Engineer: What surface does this antibody Fv cover on its target, a contact-dependent growth inhibition system immunity protein from Nocardioides?
The target sequence, possibly a single domain, is: MERARSDMPPTPEKTPALCQFLGAYLHQDWPIEFDDEWAALDRFIEESAELASHLPIEIESALGEHHAESDLRAFLVAQGCNYVPDPDKGGYRGWLTEIARRVEATLARDNRS
The starting binder is: VH: QVQLQESGPGLVKPSETLSLTCAVSGYSIRSFVRLGWIRQPPGKGLEWIGSIYGSGRTHYNPSLKSRVTISVDTSKNQFSLKLSSVTAADTAVYYCAGEDDSPPGFSNWGQGTLVTVSS VL: QSVLTQPPSVSAAPGQKVTISCSGSSSNIGSHEVSWYQQLPGTAPKLLIYDDNKRPSGIPDRFSGSKSGTSATLGITGLQTGDEADYYCGTTDYAGNTVFGGGTKLEIK

In silico complex, binder last:
Amino acid sequence: MERARSDMPPTPEKTPALCQFLGAYLHQDWPIEFDDEWAALDRFIEESAELASHLPIEIESALGEHHAESDLRAFLVAQGCNYVPDPDKGGYRGWLTEIARRVEATLARDNRS
Amino acid sequence: QVQLQESGPGLVKPSETLSLTCAVSGYSIRSFVRLGWIRQPPGKGLEWIGSIYGSGRTHYNPSLKSRVTISVDTSKNQFSLKLSSVTAADTAVYYCAGEDDSPPGFSNWGQGTLVTVSS
Amino acid sequence: QSVLTQPPSVSAAPGQKVTISCSGSSSNIGSHEVSWYQQLPGTAPKLLIYDDNKRPSGIPDRFSGSKSGTSATLGITGLQTGDEADYYCGTTDYAGNTVFGGGTKLEIK
């Protein structure tokens, strides 16, 4: 049985920014397009600033709902994530926390200019 | 010059809610990466209570998080702390603080306000 | 019992130098930048060092910071009586929590 396009599960309506970032920017071929995962995030912020600004709240909610790394991985892979964080450097929890920090630093810089 | 100033009742009864406001002048609170509340029991060290970010995200000290609410009112350039169900152990000097992205760290602090929890 | 360990006190004479240590783990100091705060008696803390080793504007260069592995060090040279204060290290852990050391009282004889 064949499907017309990727069968990524629909985003839960409460994490639309995370779903868009993971599915559209950290897709299966992301390393061809981006030098690293941060370049992917920068592009998402550049192209969809308003949507990206919701990432920190969505991430906080996701981290509150998924405590174990295996639960986080399953949730994020279901959103289309093909990036695998180093488990020795904080895993998915540490990586998502850093995403939120980077978005928040960008918002603060934008509000100063 | 940036100034932060805590305000609120200095005496709170046990089991009630401690409520403080931090007024920010000389700088938009939206320009801070994060805004925080830190407390210091008399003669003791600093304890981070929680933070709120420009995104609206809140993150609380796990030992307190069920009792903490931090919120922001950008139109008044203020943010607030509510700490519910207080006991004598919550007696402390309470500081509000802000972190801008250069330098990282709490770069601006209020003068602090003592809150005593007593009957 | 602080997540970050500092000596409770250090002392020295005017003009001397001291170092204050801050010991953590791979989940905090080993993963994130360290800041240092000075708290003069009866006042609020003031940011003294950020980003491991940088000084905010207005902090003299006799204050220095360094980090190696999971430990950080604050150095103060040319000690003055006005340096008598409590000093705190701070950082962020993997979960985004802010953590402080227990503080070090610097006494100037």

Analyst: It covers a mostly helical, highly charged patch. The heavy chain (HC) meets target P56, E60 and the helix from E104 to R112, while the light chain (LC) rests against the target loop at K89 and G90. Numbering is sequential along each chain. All structures and binding effects here come from computation, not laboratory measurement.

Engineer: Is binding lost with HC P104R, in CDR-H3?

Analyst: Yes, predicted binding declines. The proline makes no consistent contact with the target, and the variant has no reliable pose, so contacts don't explain the drop. The starting design remains the current lead.

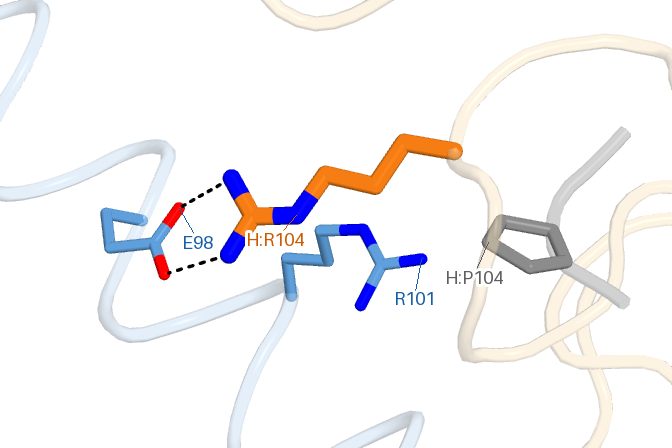
HC P104R near target E98 and R101, with the old side chain gray, the new one orange and target residues blue. Each close-up shows one of several predicted models, with close polar atoms joined by dashes; a bond that most other predictions lack is treated as absent in the text.

Engineer: I need a binder at least as good as the current lead. Does LC A95N, in CDR-L3, clear that bar?

Analyst: Yes, it is predicted to surpass it. The alanine only grazes target T97, whereas asparagine hydrogen-bonds to target R93, plausibly because its amide oxygen suits arginine's donors. Other contacts shift too: LC S26 settles against target D88, and LC Y94 leaves target K89. This becomes the current lead.

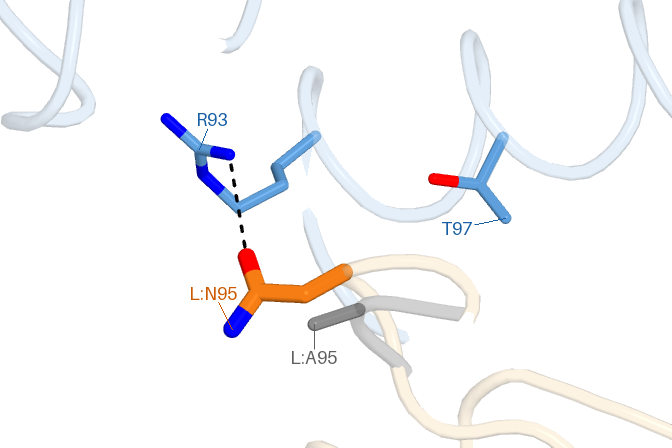
LC A95N with target R93 and T97.

Engineer: How does HC S55G/LC N95T affect recognition of the target?

Analyst: Predicted recognition suffers badly. In the current lead, HC S55 in CDR-H2 hydrogen-bonds to target E104, and LC N95 to target R93. Glycine has no hydroxyl and threonine has less reach than asparagine, so either could be responsible. No trustworthy pose emerges, and neither edit is kept.

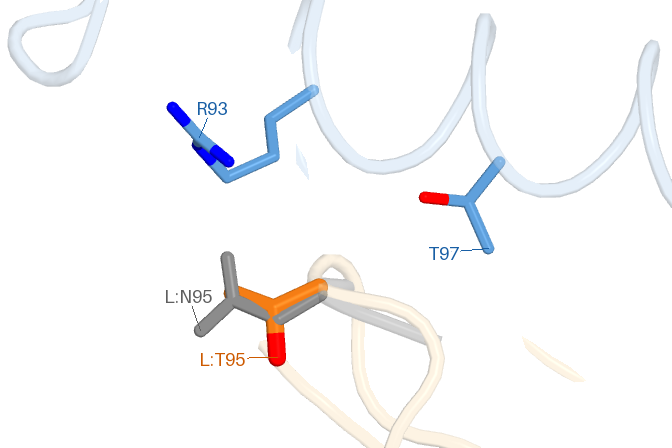
LC N95T, laid onto the earlier design's pose, with target R93 and T97.

Engineer: Give a verdict on HC R57Y/LC G30R: tighter, looser or the same?

Analyst: Much looser, by prediction. HC R57, in CDR-H2, lies against target P56 and I57 and forms salt bridges with E60 and E104, which neutral tyrosine cannot do. LC G30, in CDR-L1, skims target K89, where arginine could meet repulsion. The variant's placement is uncertain and the causes can't be separated. The current lead stays.

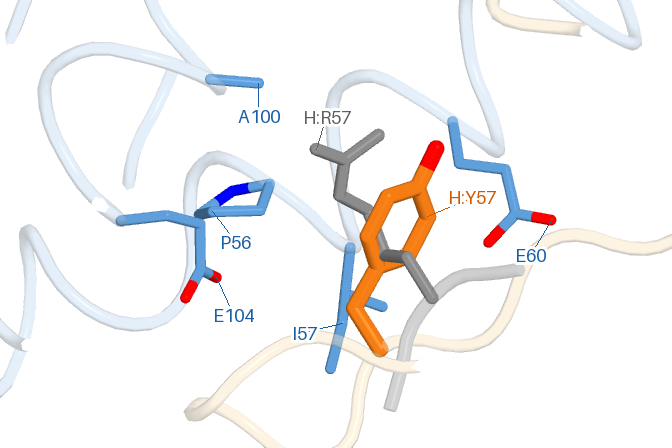
HC R57Y with target P56, I57, E60, A100 and E104.

Engineer: Is binding lost with HC R57N alone?

Analyst: Yes, predicted binding falls steeply. Asparagine keeps only the packing against target I57, the salt bridges disappear, and LC H32 also loses its packing on target E98. This single edit suggests that the acidic patch needs a long, positive side chain, so HC R57 stays.

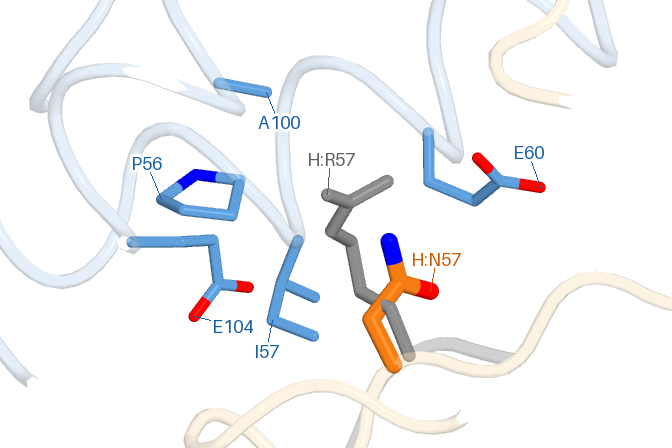
HC R57N with target P56, I57, E60, A100 and E104.

Engineer: Does HC D100W/LC G96L at least match the current lead?

Analyst: No, it is predicted to fall far short, with no dependable pose. HC D100, in CDR-H3, has a backbone-mediated hydrogen bond with target R112, and LC G96, in CDR-L3, just brushes target T97. Tryptophan removes an acid beside an arginine, and leucine adds bulk where there was no side chain. Either might disrupt the fit, and both are dropped.

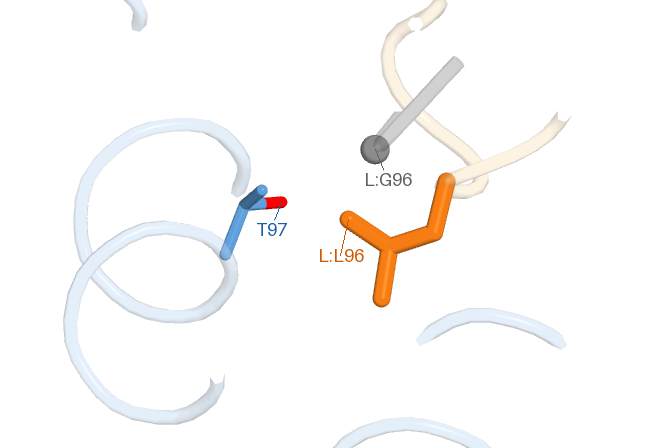
LC G96L with target T97.

Engineer: Help me understand what HC Y27H, in CDR-H1, does to recognition.

Analyst: Recognition suffers in the prediction. Tyrosine hydrogen-bonds to target R112, while the shorter histidine makes only glancing contact. Lost reach may contribute, though that doesn't prove the bond is essential. The current lead is unchanged.

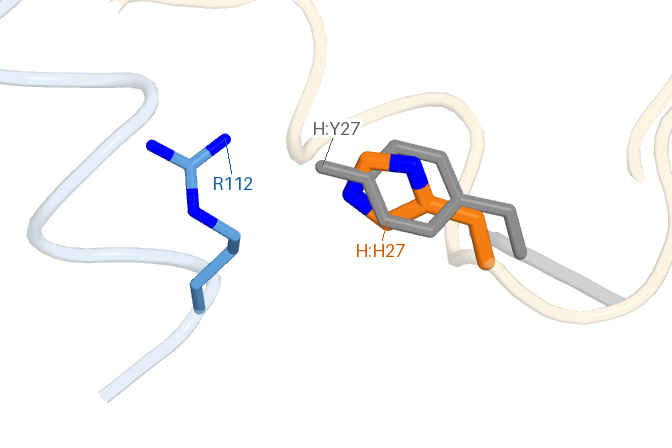
HC Y27H with target R112.

Engineer: What is the verdict on HC Y27K/F32V, both in CDR-H1?

Analyst: Predicted binding is about the same. Lysine trades the hydrogen bond for a positive charge close to target R112, and valine grazes target A108 as phenylalanine does. HC V33 and S55 each also give up a contact with target E104. The contacts don't explain why this is tolerated when histidine isn't, but the tyrosine's bond appears dispensable in this combination. The current lead stays.

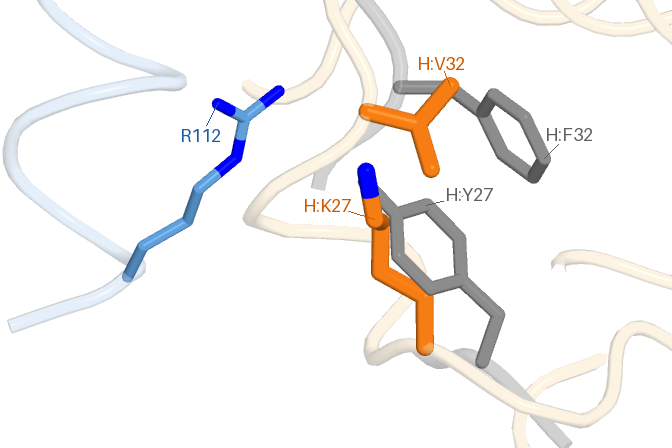
HC Y27K/F32V with target R112.

Engineer: Does HC Y53R/LC Y94P cost any binding?

Analyst: Yes, a great deal in the prediction. HC Y53, in CDR-H2, rests against target E104. LC Y94, in CDR-L3, lies on target G90 and R93 and has a backbone-mediated hydrogen bond with T97. Both aromatic surfaces go, and proline may also distort its loop. Without a credible pose I can't divide the blame, and both tyrosines remain.

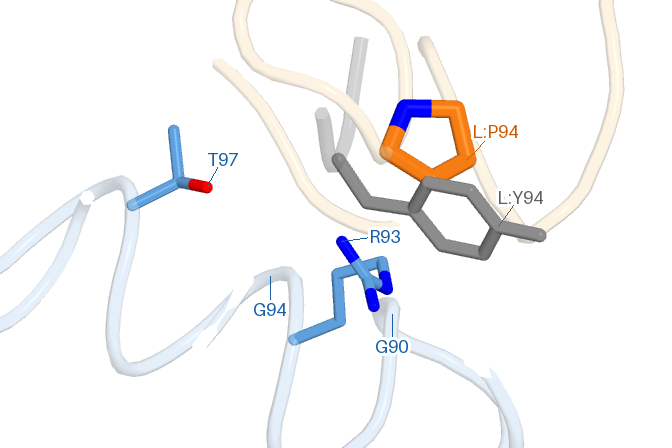
LC Y94P, laid onto the earlier design's pose, with target G90, R93, G94 and T97.

Engineer: Is HC Y27Q/R57F at least as good as the current lead?

Analyst: No, it is predicted to be far weaker, and its pose is unresolved. Glutamine replaces the tyrosine bonded to target R112, and phenylalanine cannot form salt bridges with target E60 and E104. Losing HC R57 is the likelier cause, given the asparagine result, but this pair doesn't isolate it. Neither edit is kept.

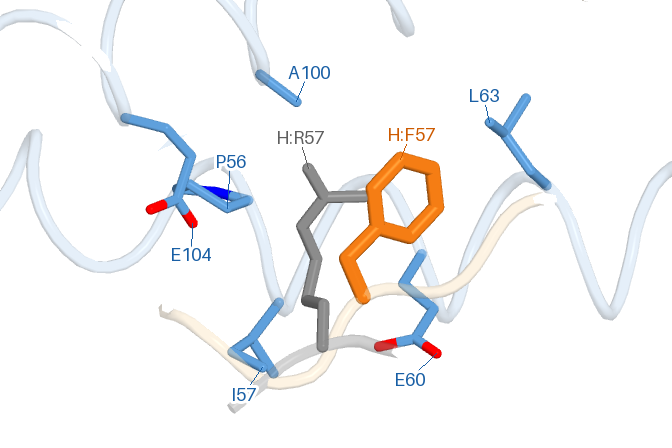
HC R57F with target P56, I57, E60, L63, A100 and E104.

Engineer: How well is the target recognised with LC S31R, in CDR-L1?

Analyst: Far less well, by prediction. Serine sits lightly against target K89, G90 and G94, while arginine finds no lasting contact. Nearby LC S26 loses its packing on target D88 and its backbone hydrogen bond with G90. A large cation probably fits poorly by this lysine-bearing loop and shifts the light chain. The serine stays.

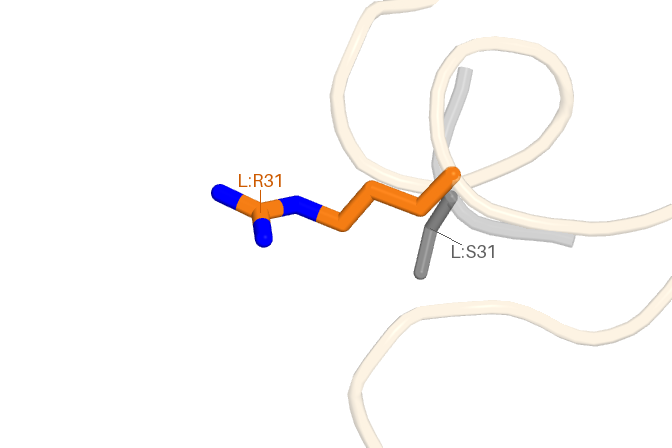
LC S31R, with the old binder laid onto the new pose and no target residue close enough to draw.

Engineer: Tighter, looser or the same with HC S55D/LC H32K?

Analyst: The prediction is much looser. Aspartate puts a negative charge where serine hydrogen-bonds to target E104. Lysine removes a CDR-L1 ring that fits against target G94, T97 and E98 and hydrogen-bonds to the G94 backbone. Repulsion or lost shape could each matter, but no pose is firm enough to tell. The current lead holds.

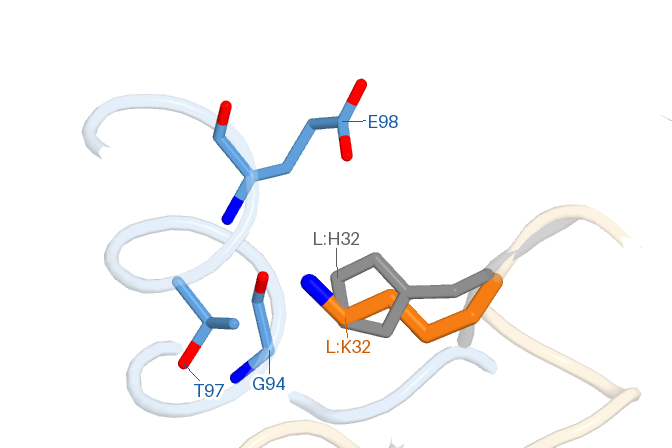
LC H32K, laid onto the earlier design's pose, with target G94, T97 and E98.

Engineer: Is binding lost with HC F32Y/LC G96P?

Analyst: Yes, predicted binding drops sharply, leaving no reliable pose. HC F32 and LC G96 only skim target A108 and T97 respectively, so lost contacts explain little. Both designs that replace LC G96 fare badly, hinting that the loop needs glycine's flexibility, though each carries another edit. The pair is discarded.

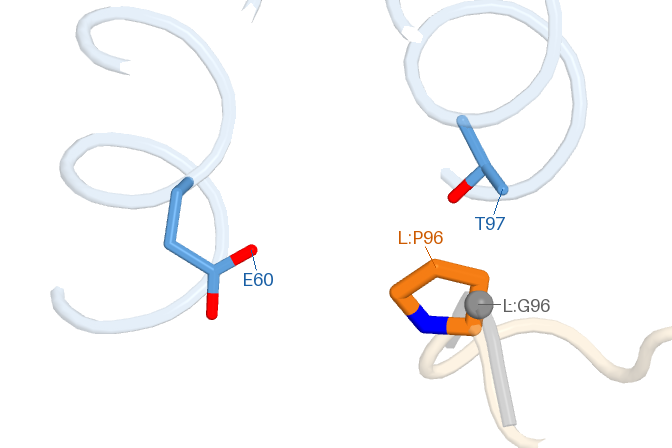
LC G96P, laid onto the earlier design's pose, with target E60 and T97.

Engineer: Does HC S55G/LC N95F meet the bar set by the current lead?

Analyst: No, it misses widely in the prediction, and its placement is unclear. Glycine again removes the hydroxyl facing target E104, and phenylalanine cannot reproduce asparagine's hydrogen bond to target R93. Because HC S55G never appears without another edit, its own effect is unknown. The current lead stays.

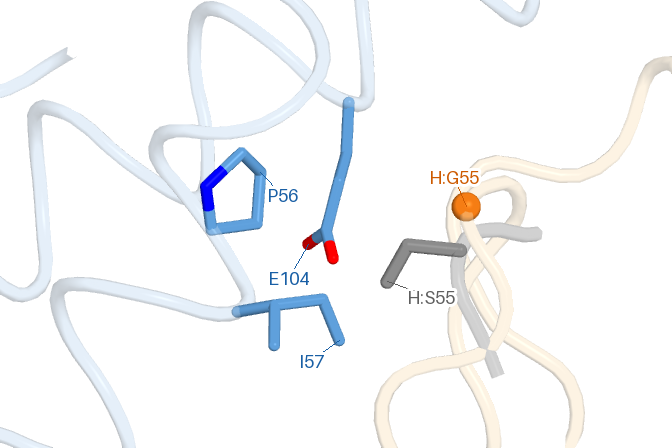
HC S55G with target P56, I57 and E104.

Engineer: What happens to recognition with HC T58I/P104R?

Analyst: Predicted recognition improves greatly, making this the current lead. In CDR-H2, isoleucine grazes target E60 just as threonine does. HC R104 turns proline's faint contact with target R101 into packing and forms a salt bridge with target E98, despite the like charges of target R101 and R102. HC D101 gains packing on target R109, and LC T92 on target R101.

The salt bridge is an appealing explanation, but HC P104R alone lowers predicted binding in the starting design. Here it has both HC T58I and LC A95N alongside it, so context seems to matter and no single edit earns the credit.

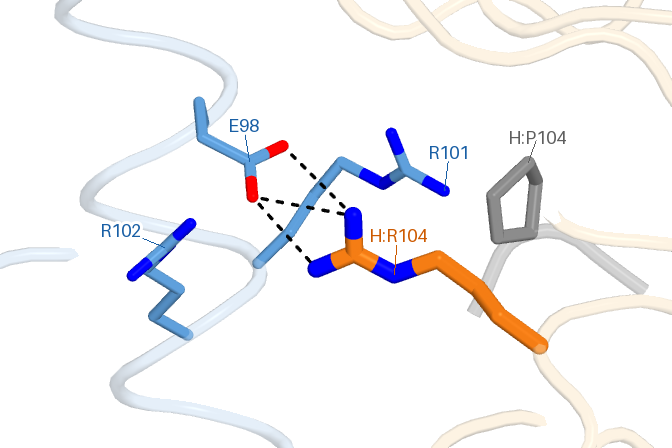
HC P104R with target E98, R101 and R102.

Engineer: And the verdict on HC G54N/H59L, both in CDR-H2?

Analyst: Predicted binding is tighter, and both edits are kept. Glycine only brushes target E104 and N111, whereas asparagine hydrogen-bonds to the E104 backbone and nestles against E104 and L107. Leucine gives up histidine's slight contact with target E60. HC S55 and R57 gain packing on target E104, although HC R57 loses its salt bridge with E60. A closer fit around target E104 may outweigh that loss, but the edits aren't tested separately.

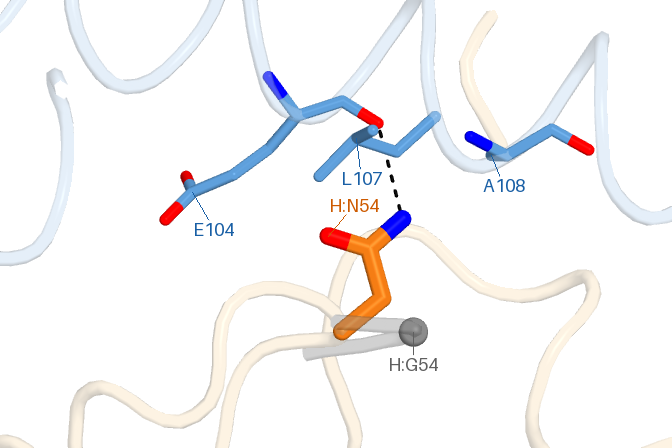
HC G54N with target E104, L107 and A108.

Engineer: Which design is best overall?

Analyst: This last one, carrying HC G54N/T58I/H59L/P104R and LC A95N. It is predicted to bind far better than the start, with a confidently modelled interface.
Its sequence is: VH: QVQLQESGPGLVKPSETLSLTCAVSGYSIRSFVRLGWIRQPPGKGLEWIGSIYNSGRILYNPSLKSRVTISVDTSKNQFSLKLSSVTAADTAVYYCAGEDDSPRGFSNWGQGTLVTVSS VL: QSVLTQPPSVSAAPGQKVTISCSGSSSNIGSHEVSWYQQLPGTAPKLLIYDDNKRPSGIPDRFSGSKSGTSATLGITGLQTGDEADYYCGTTDYNGNTVFGGGTKLEIK

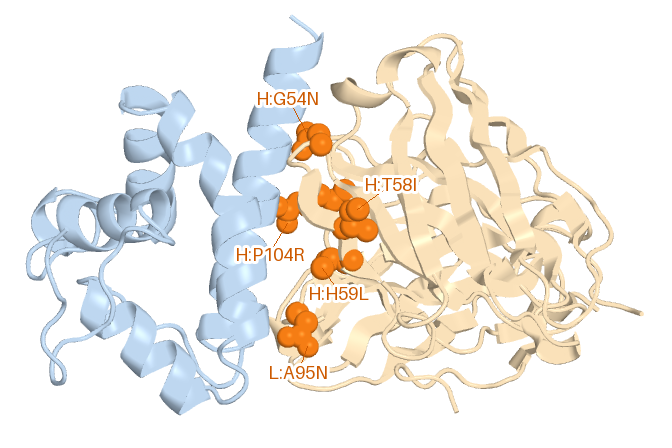
The whole final complex, with the target pale blue, the binder pale orange and side chains that differ from the start as orange spheres.

Engineer: So what does this target want from a binder?

Analyst: The predictions favor surrounding target E104 with an aromatic at HC 53, small hydrogen-bonding residues at HC 54 and 55, and above all arginine at HC 57. At the helix's end, the acids HC D100 and D101 pair with target R112, and HC D101 also with R109, while HC Y27, R30 and S31 supply hydrogen bonds around target N111 and R112.

Farther back along the helix, they favor the rings of LC H32 and Y94 around target T97, and an amide at LC 95 for target R93. LC E33 pairs with target R101 and HC R104 with target E98, though that arginine is favored only alongside other edits.

They argue against neutral replacements for HC R57 and a bulky cation at LC 31. Less certainly, since the evidence comes from paired edits, they argue against an acid at HC 55, proline at LC 94 and giving up glycine at LC 96.